Interviewer: A tryptophan sits beside a phenylalanine on a short helix near the beginning of our target, a bacterial co-chaperone DjlA N-terminal domain-containing protein.

The target sequence is: MGEHVNMSWFSNKKKVPQFNHPENMTPIEAVTHLCASIQLADGQADYQEREAWVNAVSELFPEFSEERADRFLKEAQTVLTKKTGSDRMNYILDVINRIKVLLSDEQINVLSPKLSELIEADGIVMTAEMEIAKLVESQLGVSISVDDDL

The starting minibinder is: SNLSAEEIYEAILAIVRNIEHQMLWLKALFYEVGDAELFLSALRAVLRREGRSLSKSQRDVILDGIEMATVQDKELRATGQTIKERYAALAQ

Modelled complex:
């Protein structure tokens, strides 16, 4: 037995892949990775942050059930937790640029208020979330309205 | 590509039957194959041959793989959409 070579590609892998290439993302994937980046800036997702993401997905991608979309959220969390500092911010910038390529102006205008809700979900606005918001504003040409009582 | 069509087919099937990280695995396979038409053909073959025996959740992973494989190529998007529509109807 022990020497039987399994010809299957999958059986030869030992670790889940820990990277993704934003330039190849689909629309729901890119939006979800951006939302996850904001959630992880807070350290954890809570009910209000999940509800904001669900609302964005249901409005932009009504053909996707929450369960189907959740696979992309888990993917995003897996990839983002392995990135720190400038690597994470560069990844987030690449995701935002992918959104610019994929989404129409109307879709971006739908997304903008959902990102505001996500950033404000727990009533605390982190510096990292504001950095992400500024990148979104500069790259997508929108305003991210956030009540900043810092 | 170093992978034969049969190896790609079997890898897709093994990935969709995995309970974790199916999209990351599917992306890794796609990048290794490097040929969007070949990858799309394999996804279609899995749906055609196994689609009725796979769960909706497993078929949905394949549908998302089709979107991934076709997002960059306008002609492939039309083909991918036709496949997705056929298998959305079969999921009823």
């Amino acid at each position: 037995m022990g020497e039987h070579v399994n010809m299957s590609w999958f059986s030869n892998k030992k670790k889940v892949p820990q990277f993704n290439h934003p330039e190849n993302m689909t629309p729901i994937e890119a939006v979800t990775h951006l939302c996850a980046s904001i959630q992880l800036a807070d350290g954890q997702a809570d009910y209000q942050e999940r509800e904001a993401w669900v609302n964005a997905v249901s409005e932009l991608f009504p053909e996707f059930s929450e369960e189907r979309a959740d696979r992309f959220l888990k993917e995003a969390q897996t990839v983002l937790t392995k990135k720190t500092g400038s690597d994470r911010m560069n990844y987030i910038l690449d995701v935002i640029n992918r959104i610019k390529v994929l989404l129409s102006d109307e879709q971006i205008n739908v997304l903008s208020p959902k990102l505001s809700e996500l950033i404000e979900a727990d009533g605390i606005v982190m510096t990292a979330e504001m950095e992400i918001a500024k990148l979104v504003e500069s790259q997508l040409g929108v305003s991210i309205s956030v009540d900043d009582d810092l | 590509s170093n992978l034969s069509a049969e190896e790609i087919y079997e890898a897709i099937l093994a990935i969709v039957r995995n309970i974790e990280h199916q999209m990351l695995w599917l992306k890794a396979l796609f990048y290794e194959v490097g040929d969007a038409e070949l990858f799309l053909s394999a996804l279609r073959a899995v749906l055609r041959r196994e689609g009725r025996s796979l769960s909706k959740s497993q078929r949905d992973v394949i549908l998302d793989g089709i979107e991934m494989a076709t997002v960059q190529d306008k002609e492939l998007r039309a083909t991918g959409q036709t496949i997705k529509e056929r298998y959305a109807a079969l999921a009823q």

Designer: All structures and binding effects here are computed, and none has been tested experimentally. Each variant is compared with the incumbent, the best design so far.

Interviewer: What verdict would you give A14E?

Designer: Very unfavourable; predicted binding drops sharply. The helix 1 alanine rests against target F10, and with glutamate there is no reliable bound model. A charge beside that ring may be costly in this particular sequence.

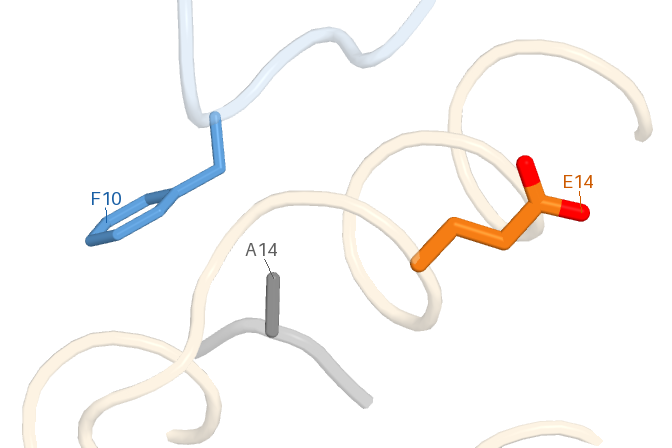
A14E overlaid on the earlier pose near target F10, with the old side chain gray, the new one orange and target residues blue. Dashes in these pictures mark polar contacts in a single prediction; the description keeps to bonds found in a majority of the models.

Interviewer: Is M23I likely to make the binder stickier?

Designer: No, likely far less sticky. The helix 2 methionine touches target F72. With branched isoleucine the binder finds no convincing placement, leaving the cause unclear.

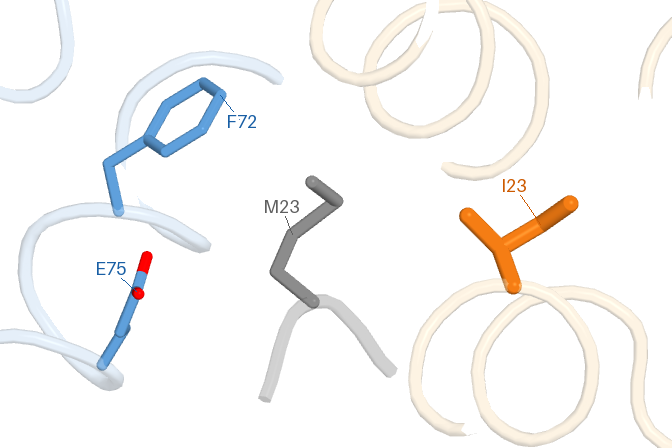
M23I overlaid on the earlier pose, with target F72 and E75.

Interviewer: What follows from W25L/M68T?

Designer: Decline, predicted to be large. Binder W25, on helix 2, lies against target W9, F10, K13, K15, V16 and P17, while M68, on helix 4, grazes target T26. No dependable complex emerges. I suspect the loss of the broad indole ring, though neither mutation is isolated.

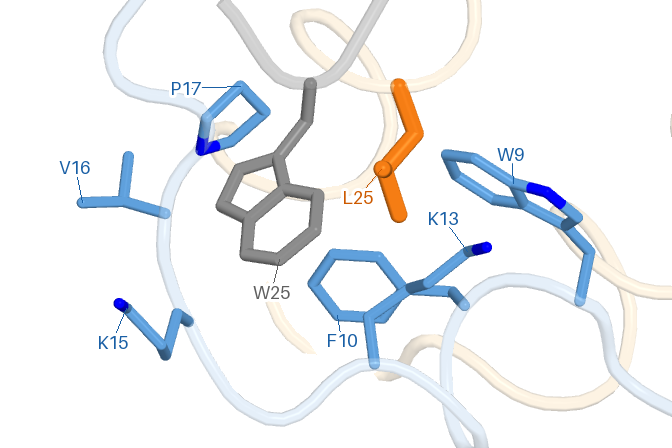
W25L overlaid on the earlier pose, with target W9, F10, K13 and K15 to P17.

Interviewer: How do you judge L29F/D64E?

Designer: Unfavourable; modelled binding goes down. Position 29, on helix 2, still touches target W9. The longer acid on helix 4 keeps the salt bridge to target R68 and contact with F72, adding F64. However, the binder shifts, and its L3 and A11 leave target W9. Either mutation could be responsible.

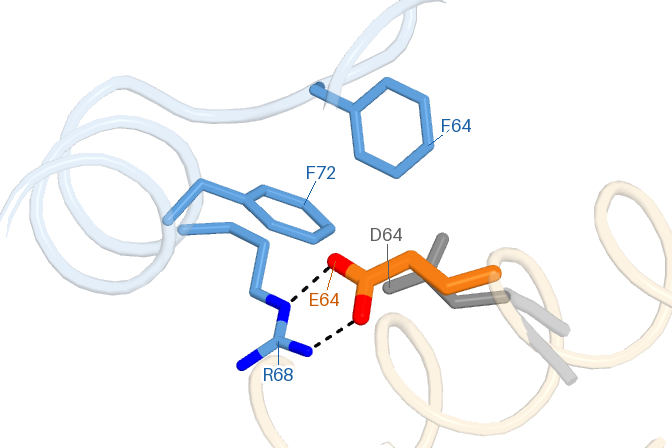
D64E with target F64, R68 and F72.

Interviewer: Should V71H tighten binding?

Designer: No, it is predicted to weaken it. The helix 4 valine only skims the target, whereas histidine touches target N24 and hydrogen-bonds to R98 and the M25 backbone. Those gains do not explain the decline.

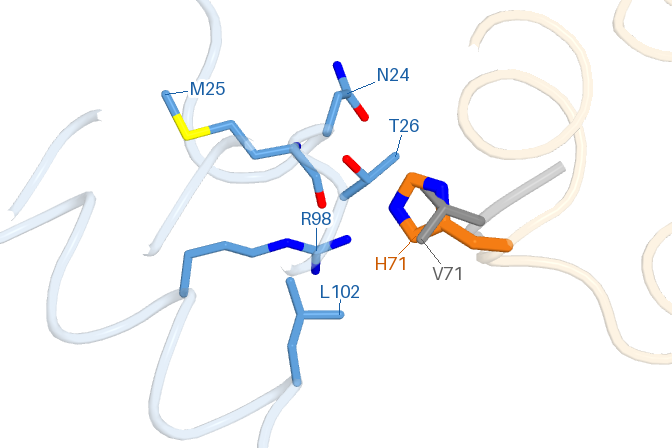
V71H with target N24, M25, T26, R98 and L102.

Interviewer: A verdict on I15T?

Designer: Decline, and a steep one in the prediction. The helix 1 isoleucine nestles against target F10, while the threonine variant has no trustworthy pose. A smaller, polar side chain probably covers that ring poorly.

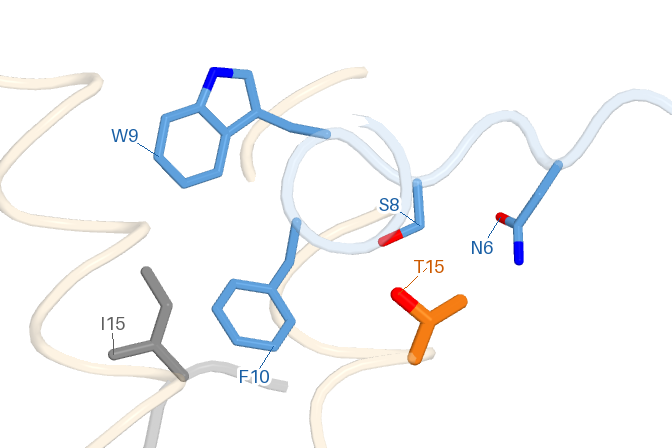
I15T overlaid on the earlier pose, with target N6, S8, W9 and F10.

Interviewer: Your verdict on L24Y/K27Q?

Designer: Very unfavourable; computed binding plunges. On helix 2, L24 contacts target V16, P17, E75 and T78, and binder K27 forms salt bridges with target E29 and E75. The variant cannot be placed reliably, perhaps through tyrosine's bulk, the lost charge, or both.

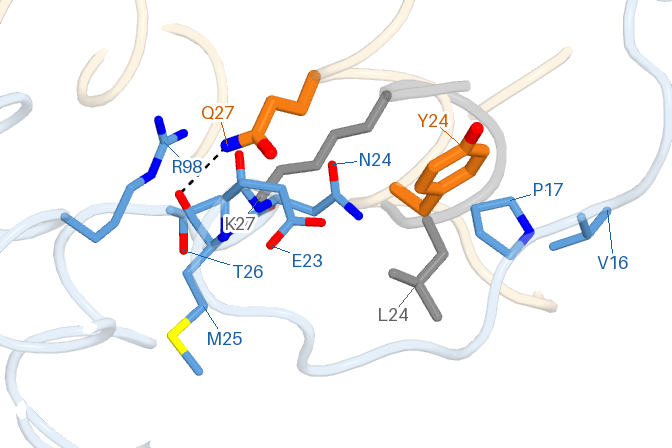
L24Y/K27Q with target V16, P17, E23 to T26 and R98.

Interviewer: Is L29R likely to be stickier?

Designer: No, likely about unchanged. Arginine keeps leucine's contact with target W9 and hydrogen-bonds to its backbone, but binder W25 loses touch with target W9 and V16. These effects may cancel, and the starting design remains the incumbent.

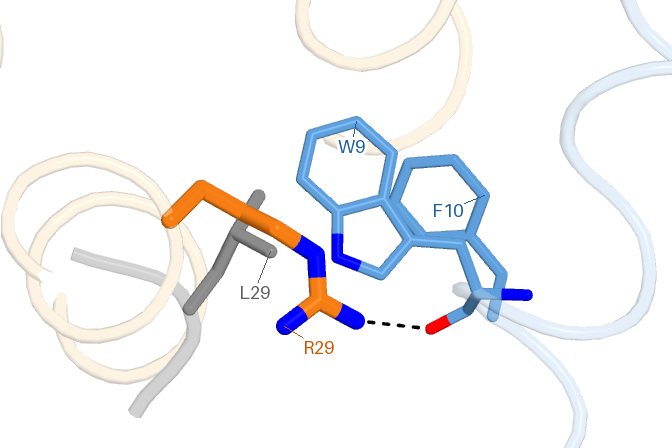
L29R with target W9 and F10.

Interviewer: Sum up A14F.

Designer: Improvement, as modelled, making this the incumbent. Like alanine, phenylalanine meets target F10, plausibly with more nonpolar surface. Nearby, binder E10 gains contacts with target G2 and N6, although some packing elsewhere is lost.

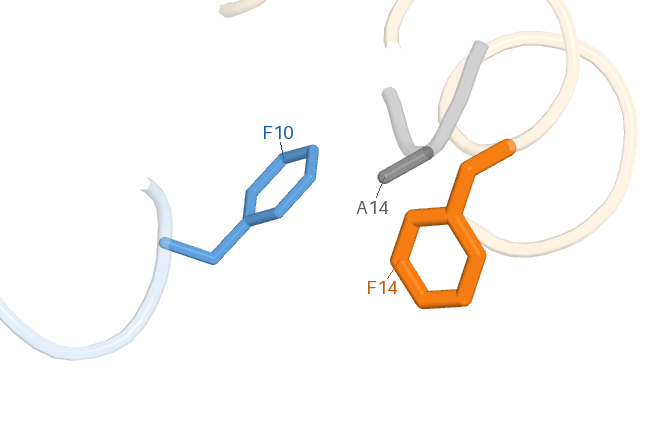
A14F with target F10.

Interviewer: What is the verdict on E75F/L90V?

Designer: Strongly unfavourable for predicted binding. Binder E75, on helix 4, forms a salt bridge with target R98, and L90, on helix 5, lies against target H21 and E23. The variant yields no credible complex. Removing the charge or shortening the leucine could each contribute.

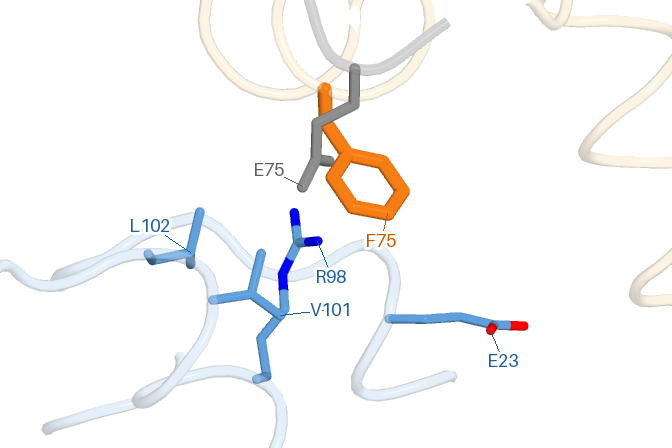
E75F with target E23, R98, V101 and L102.

Interviewer: Would Y87G make it stickier?

Designer: Yes, likely stickier, and it joins A14F in the incumbent. The helix 5 tyrosine leans on target F19, which glycine hardly reaches, but binder L90 now meets that ring. Removing bulk may let the leucine settle closer.

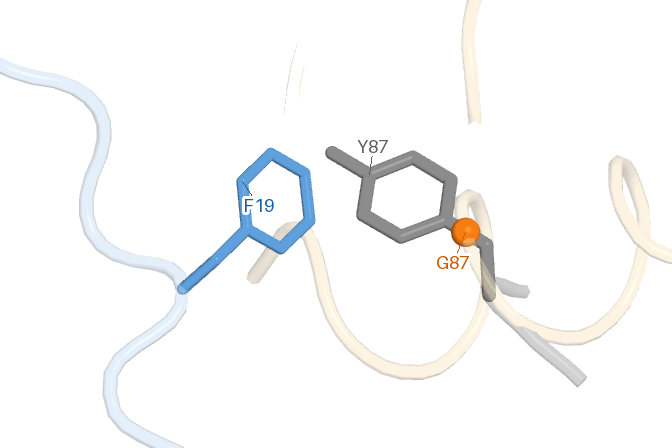
Y87G with target F19.

Interviewer: Describe the consequence of E7W/E75K.

Designer: Decline, expected to be severe. Binder E7, on helix 1, hydrogen-bonds to target N6, and binder E75 pairs with target R98. No clear pose survives the mutations. Lysine may repel that arginine, but the tryptophan could also be to blame.

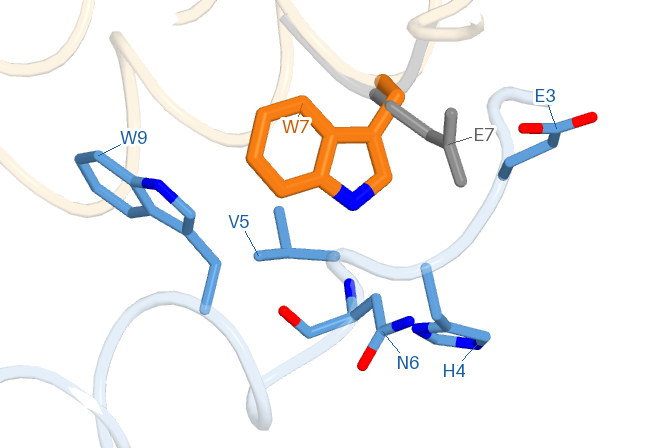
E7W with target E3 to N6 and W9.

Interviewer: How would you rate E32K?

Designer: Very unfavourable; modelled binding falls a long way. Both side chains touch target W9 from helix 2, so that contact explains little. In the starting design this glutamate pairs with target K13, suggesting that lysine brings like charges together.

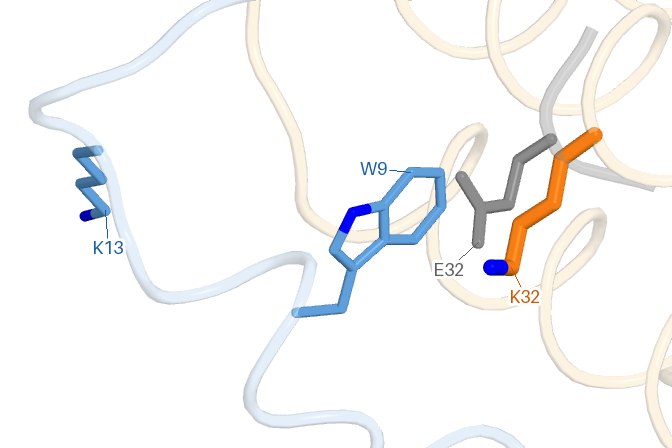
E32K with target W9 and K13.

Interviewer: Is F14E/M23I likely to add stickiness?

Designer: Yes, it is predicted to be stickier, and both mutations carry forward. Glutamate keeps phenylalanine's contacts with target M7 and F10, presumably through its carbon stem, but loses V5. Position 23 hardly meets the target before or after, while the backbone of binder S57 gains a hydrogen bond to target R71. Each new residue fares badly alone in the starting design, so context appears to matter, though the contacts do not explain the reversal.

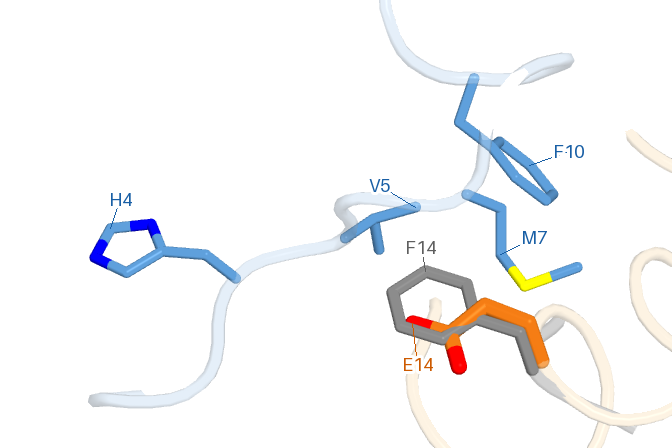
F14E with target H4, V5, M7 and F10.

Interviewer: Your word for K27Y/Y31W?

Designer: Decline, computed to be large. On helix 2, tyrosine turns lysine's salt bridge with target E29 into a hydrogen bond. Tryptophan at 31 touches target N24 but gives up the hydrogen bond to it and the contact with target F19. Either exchange may hurt.

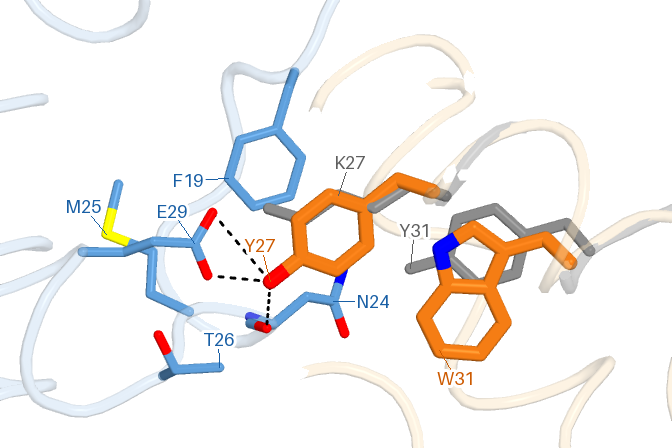
K27Y/Y31W with target F19, N24, M25, T26 and E29.

Interviewer: What verdict does A11S get?

Designer: Neutral; predicted binding is about flat, so the incumbent stays. The helix 1 alanine touches target F10, whereas serine touches target W9, apparently an even trade.

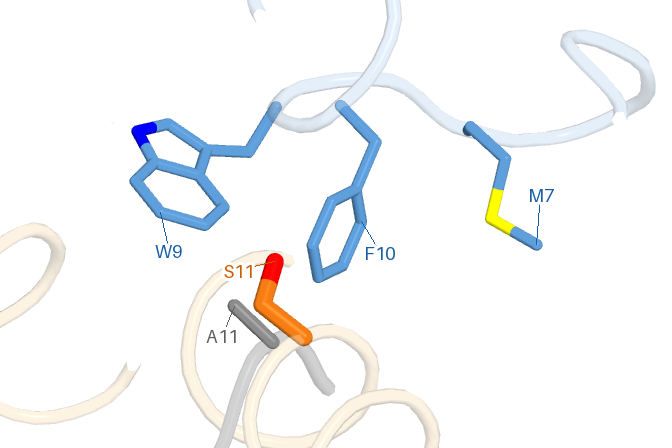
A11S with target M7, W9 and F10.

Interviewer: Is K56T likely to strengthen binding?

Designer: No, I expect little change, and it is not kept. The helix 4 lysine merely brushes target S65, and threonine makes no lasting contact, suggesting a peripheral position.

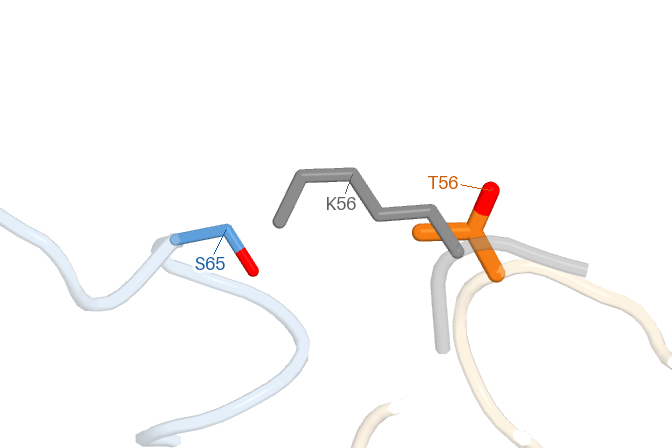
K56T with target S65.

Interviewer: Which design comes out best overall?

Designer: The one carrying A14E/M23I/Y87G, which is predicted to bind far better than the start and has a confidently modelled interface.

Its sequence is: SNLSAEEIYEAILEIVRNIEHQILWLKALFYEVGDAELFLSALRAVLRREGRSLSKSQRDVILDGIEMATVQDKELRATGQTIKERGAALAQ

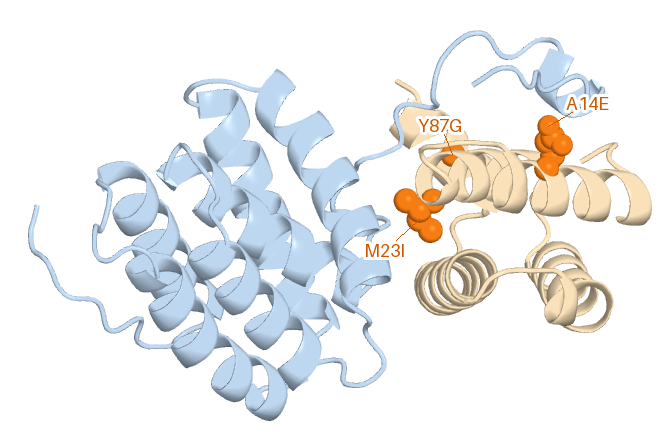
The whole final complex, with the target pale blue, the binder pale orange and side chains that differ from the start as orange spheres.

Interviewer: What does this target want from a binder?

Designer: The predictions favour nonpolar cover for target W9, F10, V16 and P17, supplied by binder I15, L24 and the large aromatic W25. Around target F19, they favour binder Y31 and L90, with glycine rather than tyrosine at 87. They also favour complementary charges: binder K27 facing target E29, binder D64 facing target R68 and R71, and binder E75 facing target R98. Several of these preferences rest on paired mutations, so individual credit is uncertain.

The modelled outcomes argue against threonine at binder position 15, lysine at 32 and histidine at 71, despite its added hydrogen bonds. Binder positions 11, 29 and 56 tolerate some change, while 14 and 23 are best judged together with the rest of the sequence.